The target was a phage tail protein from Burkholderiales.

Target sequence: MRENLATFQTLSVSGDGTLKASGAGAANLIELTKHVANPIATGGQPVVWVRMTFPDLTFTFFAILSNLSRSAPFDDVVTYSFEASATASDYGLIVEDTPSVVTPTSVTVTPATVSITEGATQALTATVGPAGAPQAVTYTSASNAVATVSAAGVVTGVAAGTTTITVRSATAPNVTATVSVTVTEP

Starting minibinder sequence: RIYFYDYDNPEPEYDEDSDLYTYYQNGYFEDDDGEEYDAKIRFIFDKDSDNPQLFIFIDPTPR

This is the structural model for those sequences.
Amino acid sequence: MRENLATFQTLSVSGDGTLKASGAGAANLIELTKHVANPIATGGQPVVWVRMTFPDLTFTFFAILSNLSRSAPFDDVVTYSFEASATASDYGLIVEDTPSVVTPTSVTVTPATVSITEGATQALTATVGPAGAPQAVTYTSASNAVATVSAAGVVTGVAAGTTTITVRSATAPNVTATVSVTVTEP
Amino acid sequence: RIYFYDYDNPEPEYDEDSDLYTYYQNGYFEDDDGEEYDAKIRFIFDKDSDNPQLFIFIDPTPR
Repeated sequence: MRENLATFQTLSVSGDGTLKASGAGAANLIELTKHVANPIATGGQPVVWVRMTFPDLTFTFFAILSNLSRSAPFDDVVTYSFEASATASDYGLIVEDTPSVVTPTSVTVTPATVSITEGATQALTATVGPAGAPQAVTYTSASNAVATVSAAGVVTGVAAGTTTITVRSATAPNVTATVSVTVTEP
Repeated sequence: RIYFYDYDNPEPEYDEDSDLYTYYQNGYFEDDDGEEYDAKIRFIFDKDSDNPQLFIFIDPTPR
């Protein structure tokens, strides 16, 4: 289960700077701050997929945001800093030759519909196309009150109702598939 | 290391088909050898799920 690139624990990305408090750049960082300030949504940790595309190599990895800070505005100046450090995932560190990157165009999920009772589970199998594309995906539930989904794609029924699971490529997040979930009383 | 600029970045975008918001940030990246690259950073996330996922895509280009 541990990733095949154990030495990637030194891989990190950080950023900092000063921004005009009313500028568009500061507004974009405020939205990021709002996202990571809700650790319940990420299981108690602010997690992120990071992709860095250099001319020769492209790196994709799962990370924890460990330092996200913002100063109070002073004289229309705000300071920001962050650090994202690689952490374990089922997919490890993905390294690609940038000229040879295979961009995902599809996600296929089996089963495409789930019908389970409260407390039951259903595993999903995701395949990212075309052949050669990175297979890393994320799973999100539109309503955890109805059904939850694990990072490995295991759906658990919670309460009677309907919801959807969105499966996204981690290297091309706009490439998705949805799974319809119906949870019923036993 | 990435250093952010405080001037006009593209407006945020919402993609209805994927349900993703993209926020853009211009900056530059300095590697361990002091080489500088222009950097275009995208912060991509969905806001409509109970367990949102954040993506940070960084595209350094040589100066």

All structures and binding effects here were computed, and would need experiments to confirm them.

## Round 1: positions 49 and 52

The binder received asparagine in place of Ser49 and alanine in place of Pro52. Both sat in a loop, the serine grazing target Thr140 and Ser141, the proline resting against target His35 and Ala41.

According to the model, these mutations likely diminished binding greatly relative to the baseline, the best design so far. The variant could not be placed confidently and was dropped. Proline restricts the backbone, so its loss may have loosened the loop.

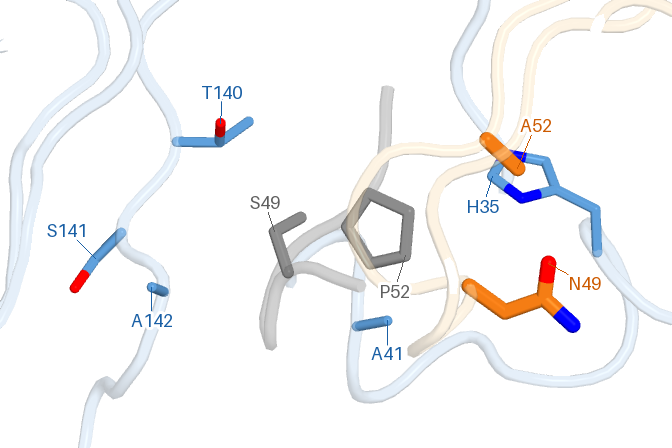
Asparagine and alanine in place of Ser49 and Pro52, overlaid on the baseline near target His35, Ala41 and Thr140 (old side chains gray, new orange, target blue). Here and below, any dashes link polar atoms that lie close in one sampled model; the description keeps to bonds found in a majority of the models.

## Round 2: positions 6, 55 and 59

Tyrosine went in place of both Asp6 and Asp59, and tryptophan in place of Phe55. Asp6 had touched target Leu19 and Lys20, while Asp59 skimmed target Thr53. Phe55 lay against target Trp49, Thr138, Ala170 and Pro173.

Predicted binding moved sharply downward from the baseline, with no reliable pose. Tryptophan may have been too large for the phenylalanine's site.

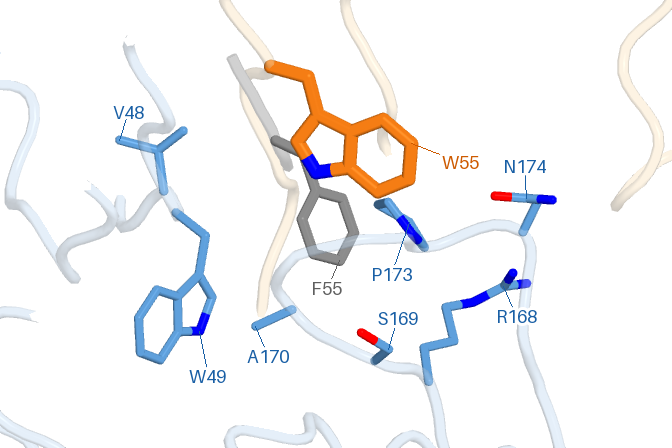
Tryptophan in place of Phe55, overlaid near target Trp49, Ala170 and Pro173.

## Round 3: positions 6, 19 and 48

This round put glutamate in place of Asp6, leucine in place of Asp19 and asparagine in place of Asp48. Asp6 had hydrogen-bonded to the backbone of target Lys20, Asp19 grazed target Arg168, and Asp48 had no steady partner.

If tested, the variant would be expected to come out about level with the baseline, which was kept. Glu6 only brushed target Thr18, but new packing elsewhere, including binder Phe43 against target Asn28, may have compensated.

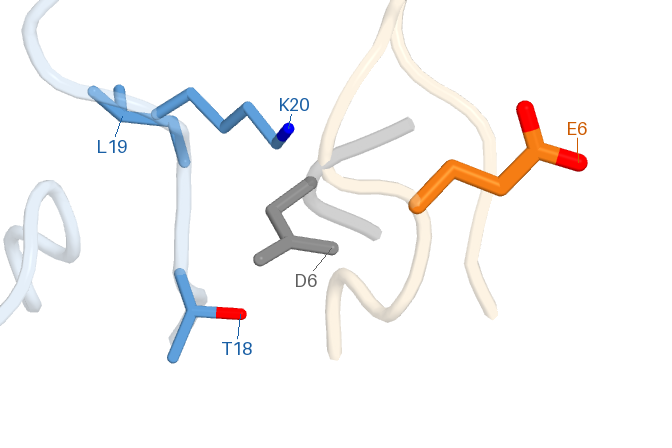
Glutamate in place of Asp6, near target Thr18, Leu19 and Lys20.

## Round 4: positions 25 and 56

The mutations were asparagine in place of Gln25, which had skimmed target Gly25, and leucine in place of Ile56. That fifth-strand isoleucine touched target Val48 and made backbone hydrogen bonds with target Trp49 and Arg51.

The computed effect on binding was roughly null, and neither was kept. Leu56 preserved the backbone bonds while packing against target Val50 and Phe82, suggesting that either aliphatic shape fitted. Asn25 hydrogen-bonded to target Asn28, but binder Lys47 lost its salt bridge with target Glu31.

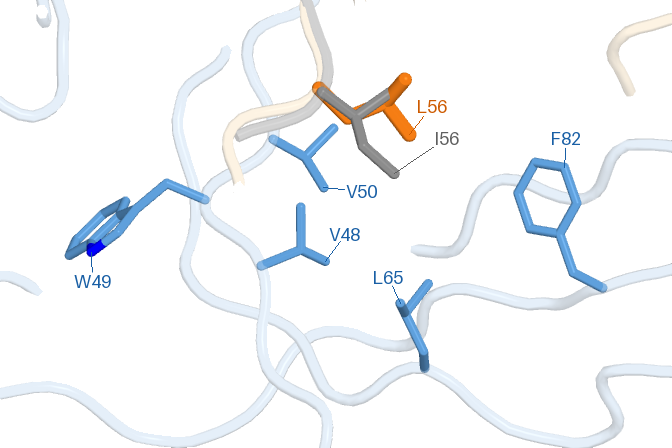
Leucine in place of Ile56, near target Val48, Val50 and Phe82.

## Round 5: positions 45, 50 and 56

The binder took tyrosine in place of Phe45, serine in place of Asp50 and threonine in place of Ile56. Phe45 had grazed target Glu31 and His35, Asp50 met target Ser143 and Asn144, and Ile56 lay against target Val48.

The variant's modelled binding badly underperformed the baseline, and its placement was uncertain. Polar threonine may have suited the nonpolar site poorly, though no mutation was tried alone.

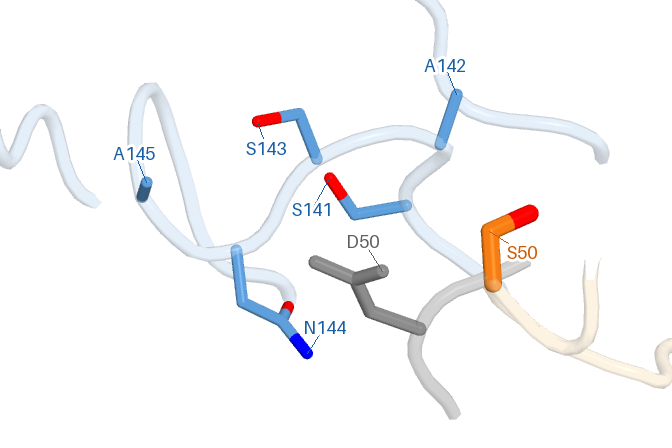
Serine in place of Asp50, overlaid near target Ser143 and Asn144.

## Round 6: positions 6 and 15

Methionine went in place of Asp6, beside target Leu19 and Lys20, and leucine in place of Asp15, which had scarcely reached target Asn174.

With these mutations, the design was predicted to rank far below the baseline as a binder. Both exchanged a charge for a hydrophobic group, but no dependable structure showed why that mattered.

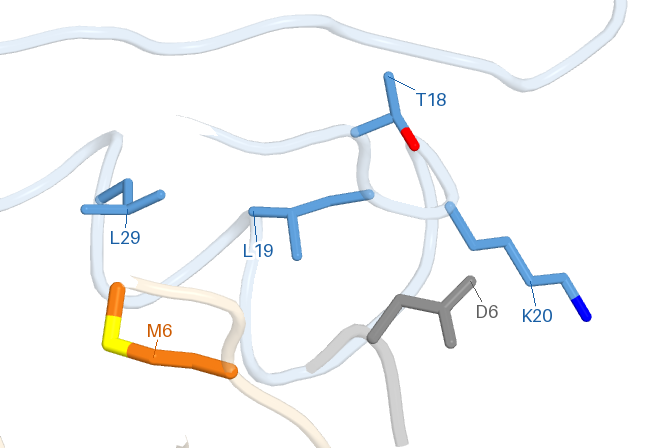
Methionine in place of Asp6, overlaid near target Leu19 and Lys20.

## Round 7: positions 18 and 55

Next came lysine in place of Ser18 and isoleucine in place of Phe55. The serine's backbone had hydrogen-bonded to target Arg168, and the phenylalanine touched target Trp49 and Pro173, among others.

The model indicated that binding likely weakened greatly, and it settled on no pose. Together with round 2, this hinted that position 55 needed phenylalanine's size and flat shape, although other mutations clouded both comparisons.

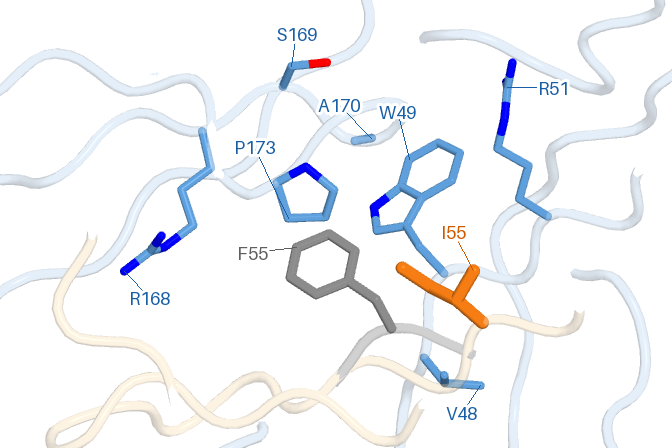
Isoleucine in place of Phe55, overlaid near target Trp49 and Pro173.

## Round 8: positions 20 and 50

Glycine went in place of Leu20, and glutamate in place of Asp50. The third-strand leucine had rested against target Arg168, Pro173 and Asn174, while the aspartate hydrogen-bonded to the backbone of target Asn144.

Per the model, binding fell steeply from the baseline, without a trustworthy pose. Glycine could have both removed packing and destabilized the strand.

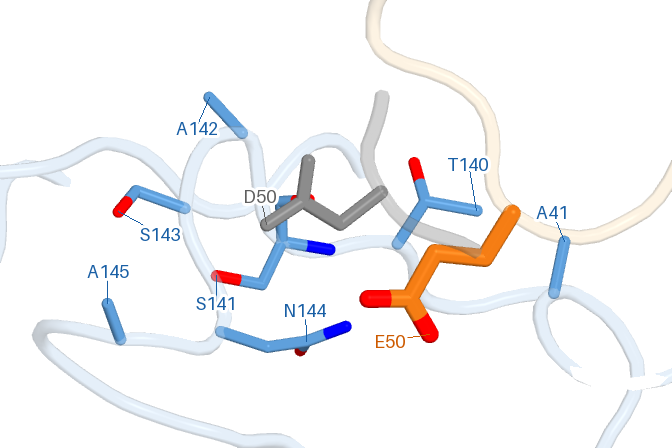
Glutamate in place of Asp50, overlaid near target Ser143 and Asn144.

## Round 9: positions 15 and 20

This variant carried glutamine in place of Asp15, at the edge of target Asn174, and aspartate in place of Leu20, which had packed against target Arg168, Pro173 and Asn174.

In a test, it would be expected to finish far behind the baseline. No convincing complex emerged. Despite the nearby arginine, this patch may have favored hydrophobic surface over negative charge.

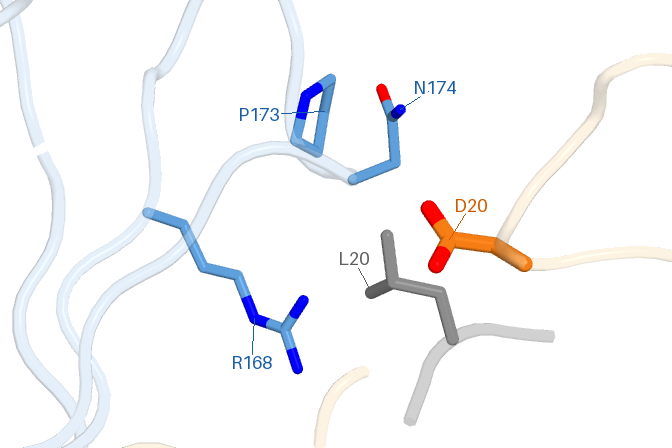
Aspartate in place of Leu20, overlaid near target Arg168, Pro173 and Asn174.

## Round 10: positions 4, 43 and 49

The mutations were tyrosine in place of Phe4, leucine in place of Phe43 and glutamate in place of Ser49. Phe4 had touched target Asp16 and Phe82, Phe43 met target Leu32, and Ser49 brushed target Thr140 and Ser141.

The predicted effect on binding was strongly unfavorable, leaving the contacts unresolved. A buried hydroxyl at position 4 or reduced packing at position 43 could have contributed.

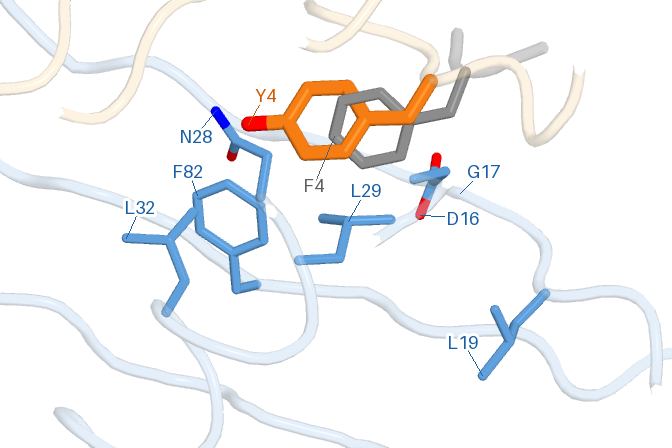
Tyrosine in place of Phe4, near target Asp16, Leu32 and Phe82.

## Round 11: positions 1 and 58

Glutamate went in place of Arg1, which had grazed target Ser14 and Asp16, and tyrosine in place of Ile58. The isoleucine touched target Met52 and paired through its backbone with target Arg51 and Thr53.

The variant's computed binding fell far short of the baseline, with no secure placement. A bulky ring may have disrupted the strand pairing, or glutamate may have repelled target Asp16.

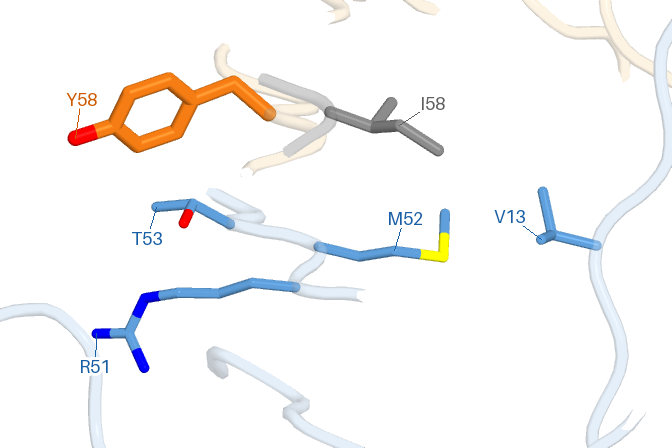
Tyrosine in place of Ile58, overlaid near target Val13 and Met52.

## Round 12: positions 45, 54 and 60

Tyrosine went in place of both Phe45 and Leu54, and leucine in place of Pro60. Phe45 had skimmed target Glu31 and His35, Leu54 packed against target Leu32, His35 and Val48, and Pro60 touched target Phe54.

With these mutations, the binder was predicted to rank above the baseline, and it became the new baseline. Tyr54 kept the leucine's contacts and hydrogen-bonded to target Asn28. Both tyrosines packed against target Glu31, which lost its salt bridge to binder Lys47. Leu60 still touched target Phe54 and added a backbone hydrogen bond with target Thr53. Unlike proline, leucine has a backbone NH to donate, so longer strand pairing plausibly helped, although the credit could not be divided.

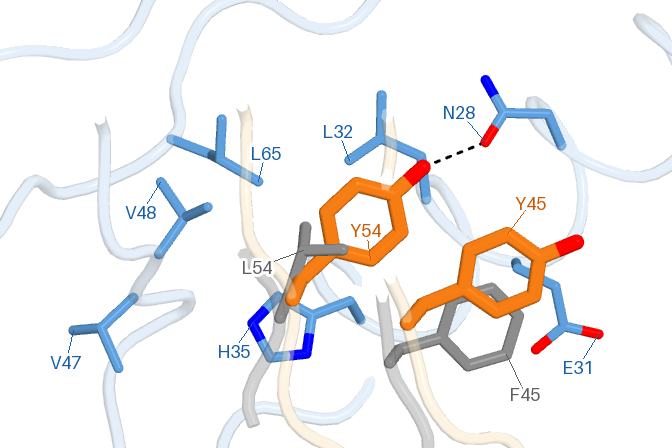
Tyrosines in place of Leu54 and Phe45, near target Asn28, Glu31 and His35.

## Round 13: positions 20, 51 and 52

The new baseline received tyrosine in place of Leu20, arginine in place of Asn51 and alanine in place of Pro52. Leu20 had touched target Arg168 and Pro173, Asn51 met target Thr140 and hydrogen-bonded to target Asn144, and Pro52 rested on target Ala41.

From what the model said, binding likely diminished greatly. Yet Tyr20 added hydrogen bonds to target Arg168 and Pro173, and Ala52 gained a backbone bond to target Ala41. Losses may have outweighed these gains: Arg51 lacked the bond to target Asn144, and binder Ser18 lost its bond to target Arg168.

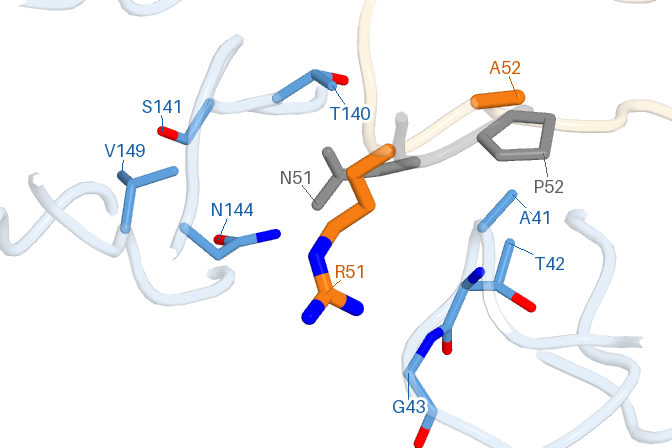
Arginine and alanine in place of Asn51 and Pro52, near target Ala41, Thr140 and Asn144.

## Round 14: positions 58 and 60

Leucine went in place of Ile58, and phenylalanine in place of Leu60. The old side chains had touched target Met52 and Phe54, respectively.

Modelled binding moved neither clearly up nor down, so the baseline stayed. Leu58 added contact with target Val13, and Phe60 reached target Met52 as binder Phe29 lost it. Both kept their backbone bonds, perhaps explaining the tolerance.

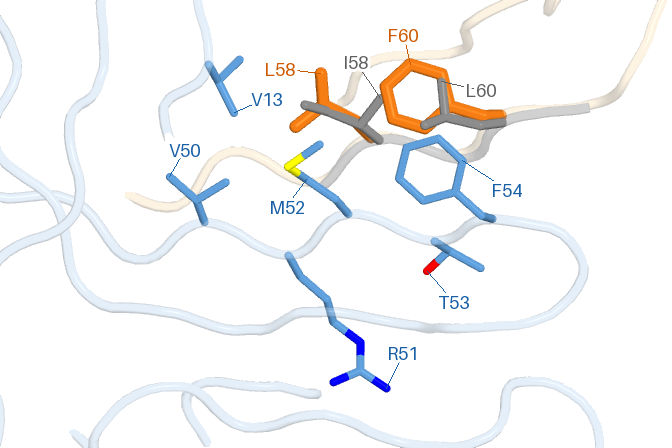
Leucine and phenylalanine in place of Ile58 and Leu60, near target Val13, Met52 and Phe54.

## Round 15: positions 7 and 62

The binder took leucine in place of Tyr7 and tyrosine in place of Pro62. Tyr7 had contacted target Leu19, Lys20, Asp76 and Val77, while Pro62 lay against target Pro55.

If tested, this variant would be expected to roughly match the baseline, which was retained. Tyr62 still met target Pro55, but Leu7 had no steady partner. New hydrogen bonds from binder Asp6 to target Thr18 and Lys20 may have offset that loss.

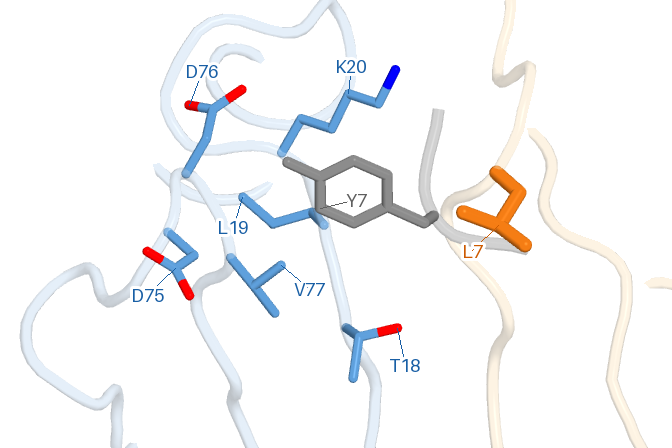
Leucine in place of Tyr7, near target Leu19, Lys20 and Val77.

## Round 16: positions 1 and 45

Glycine went in place of Arg1, and threonine in place of Tyr45. The arginine had hydrogen-bonded to target Ser14 and formed a salt bridge with target Asp16, while the tyrosine leaned on target Glu31.

The computed effect on binding was favorable, and both mutations were kept. Gly1 only grazed target Ser14 and Thr45 made no lasting contact, so the contacts did not explain the gain.

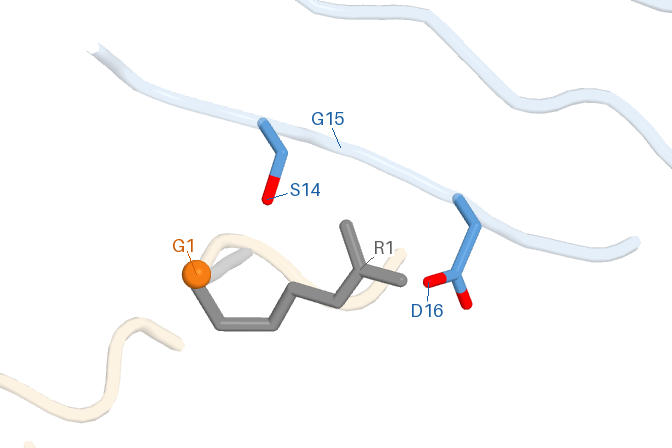
Glycine in place of Arg1, near target Ser14 and Asp16.

## What the predictions favored

The best design came from round 16 and was predicted to bind far better than the start. Its changed residues were Gly1, Thr45, Tyr54 and Leu60.

Final sequence: GIYFYDYDNPEPEYDEDSDLYTYYQNGYFEDDDGEEYDAKIRFITDKDSDNPQYFIFIDLTPR

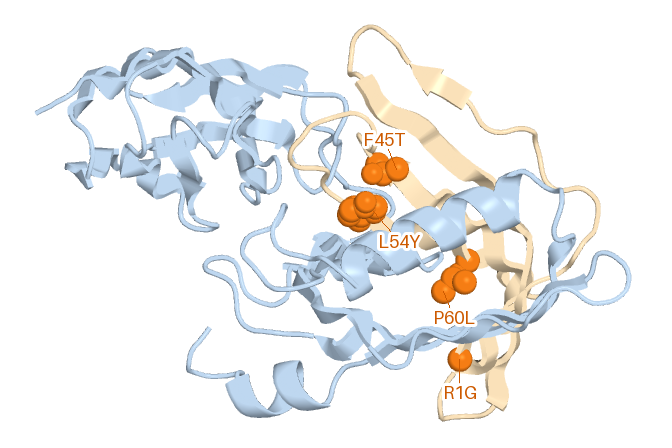
The final complex, with the target pale blue, the binder pale orange and side chains changed from the start as orange spheres.

The predictions favored backbone pairing along two target strands. Binder Ile2 and Phe4 paired with the target at Ser14 and Asp16, while binder positions 54, 56, 58 and 60 ran along target Trp49 to Thr53. Hydrophobic side chains accompanied this pairing on the binder: phenylalanine at 4, 55 and 57, isoleucine or leucine at 56 and 58, tyrosine at 54, and leucine or phenylalanine at 60. Binder Leu20 and Phe43 added packing against target Pro173 and Leu32, respectively, whereas binder positions 1 and 45 needed no large side chain.

The predictions argued against replacing binder Leu20, Asp50, Pro52 or Phe55, losing the acid at position 6, making 56 polar or putting a bulky ring at 58. Each caution remained an inference, because every mutation was tried alongside others.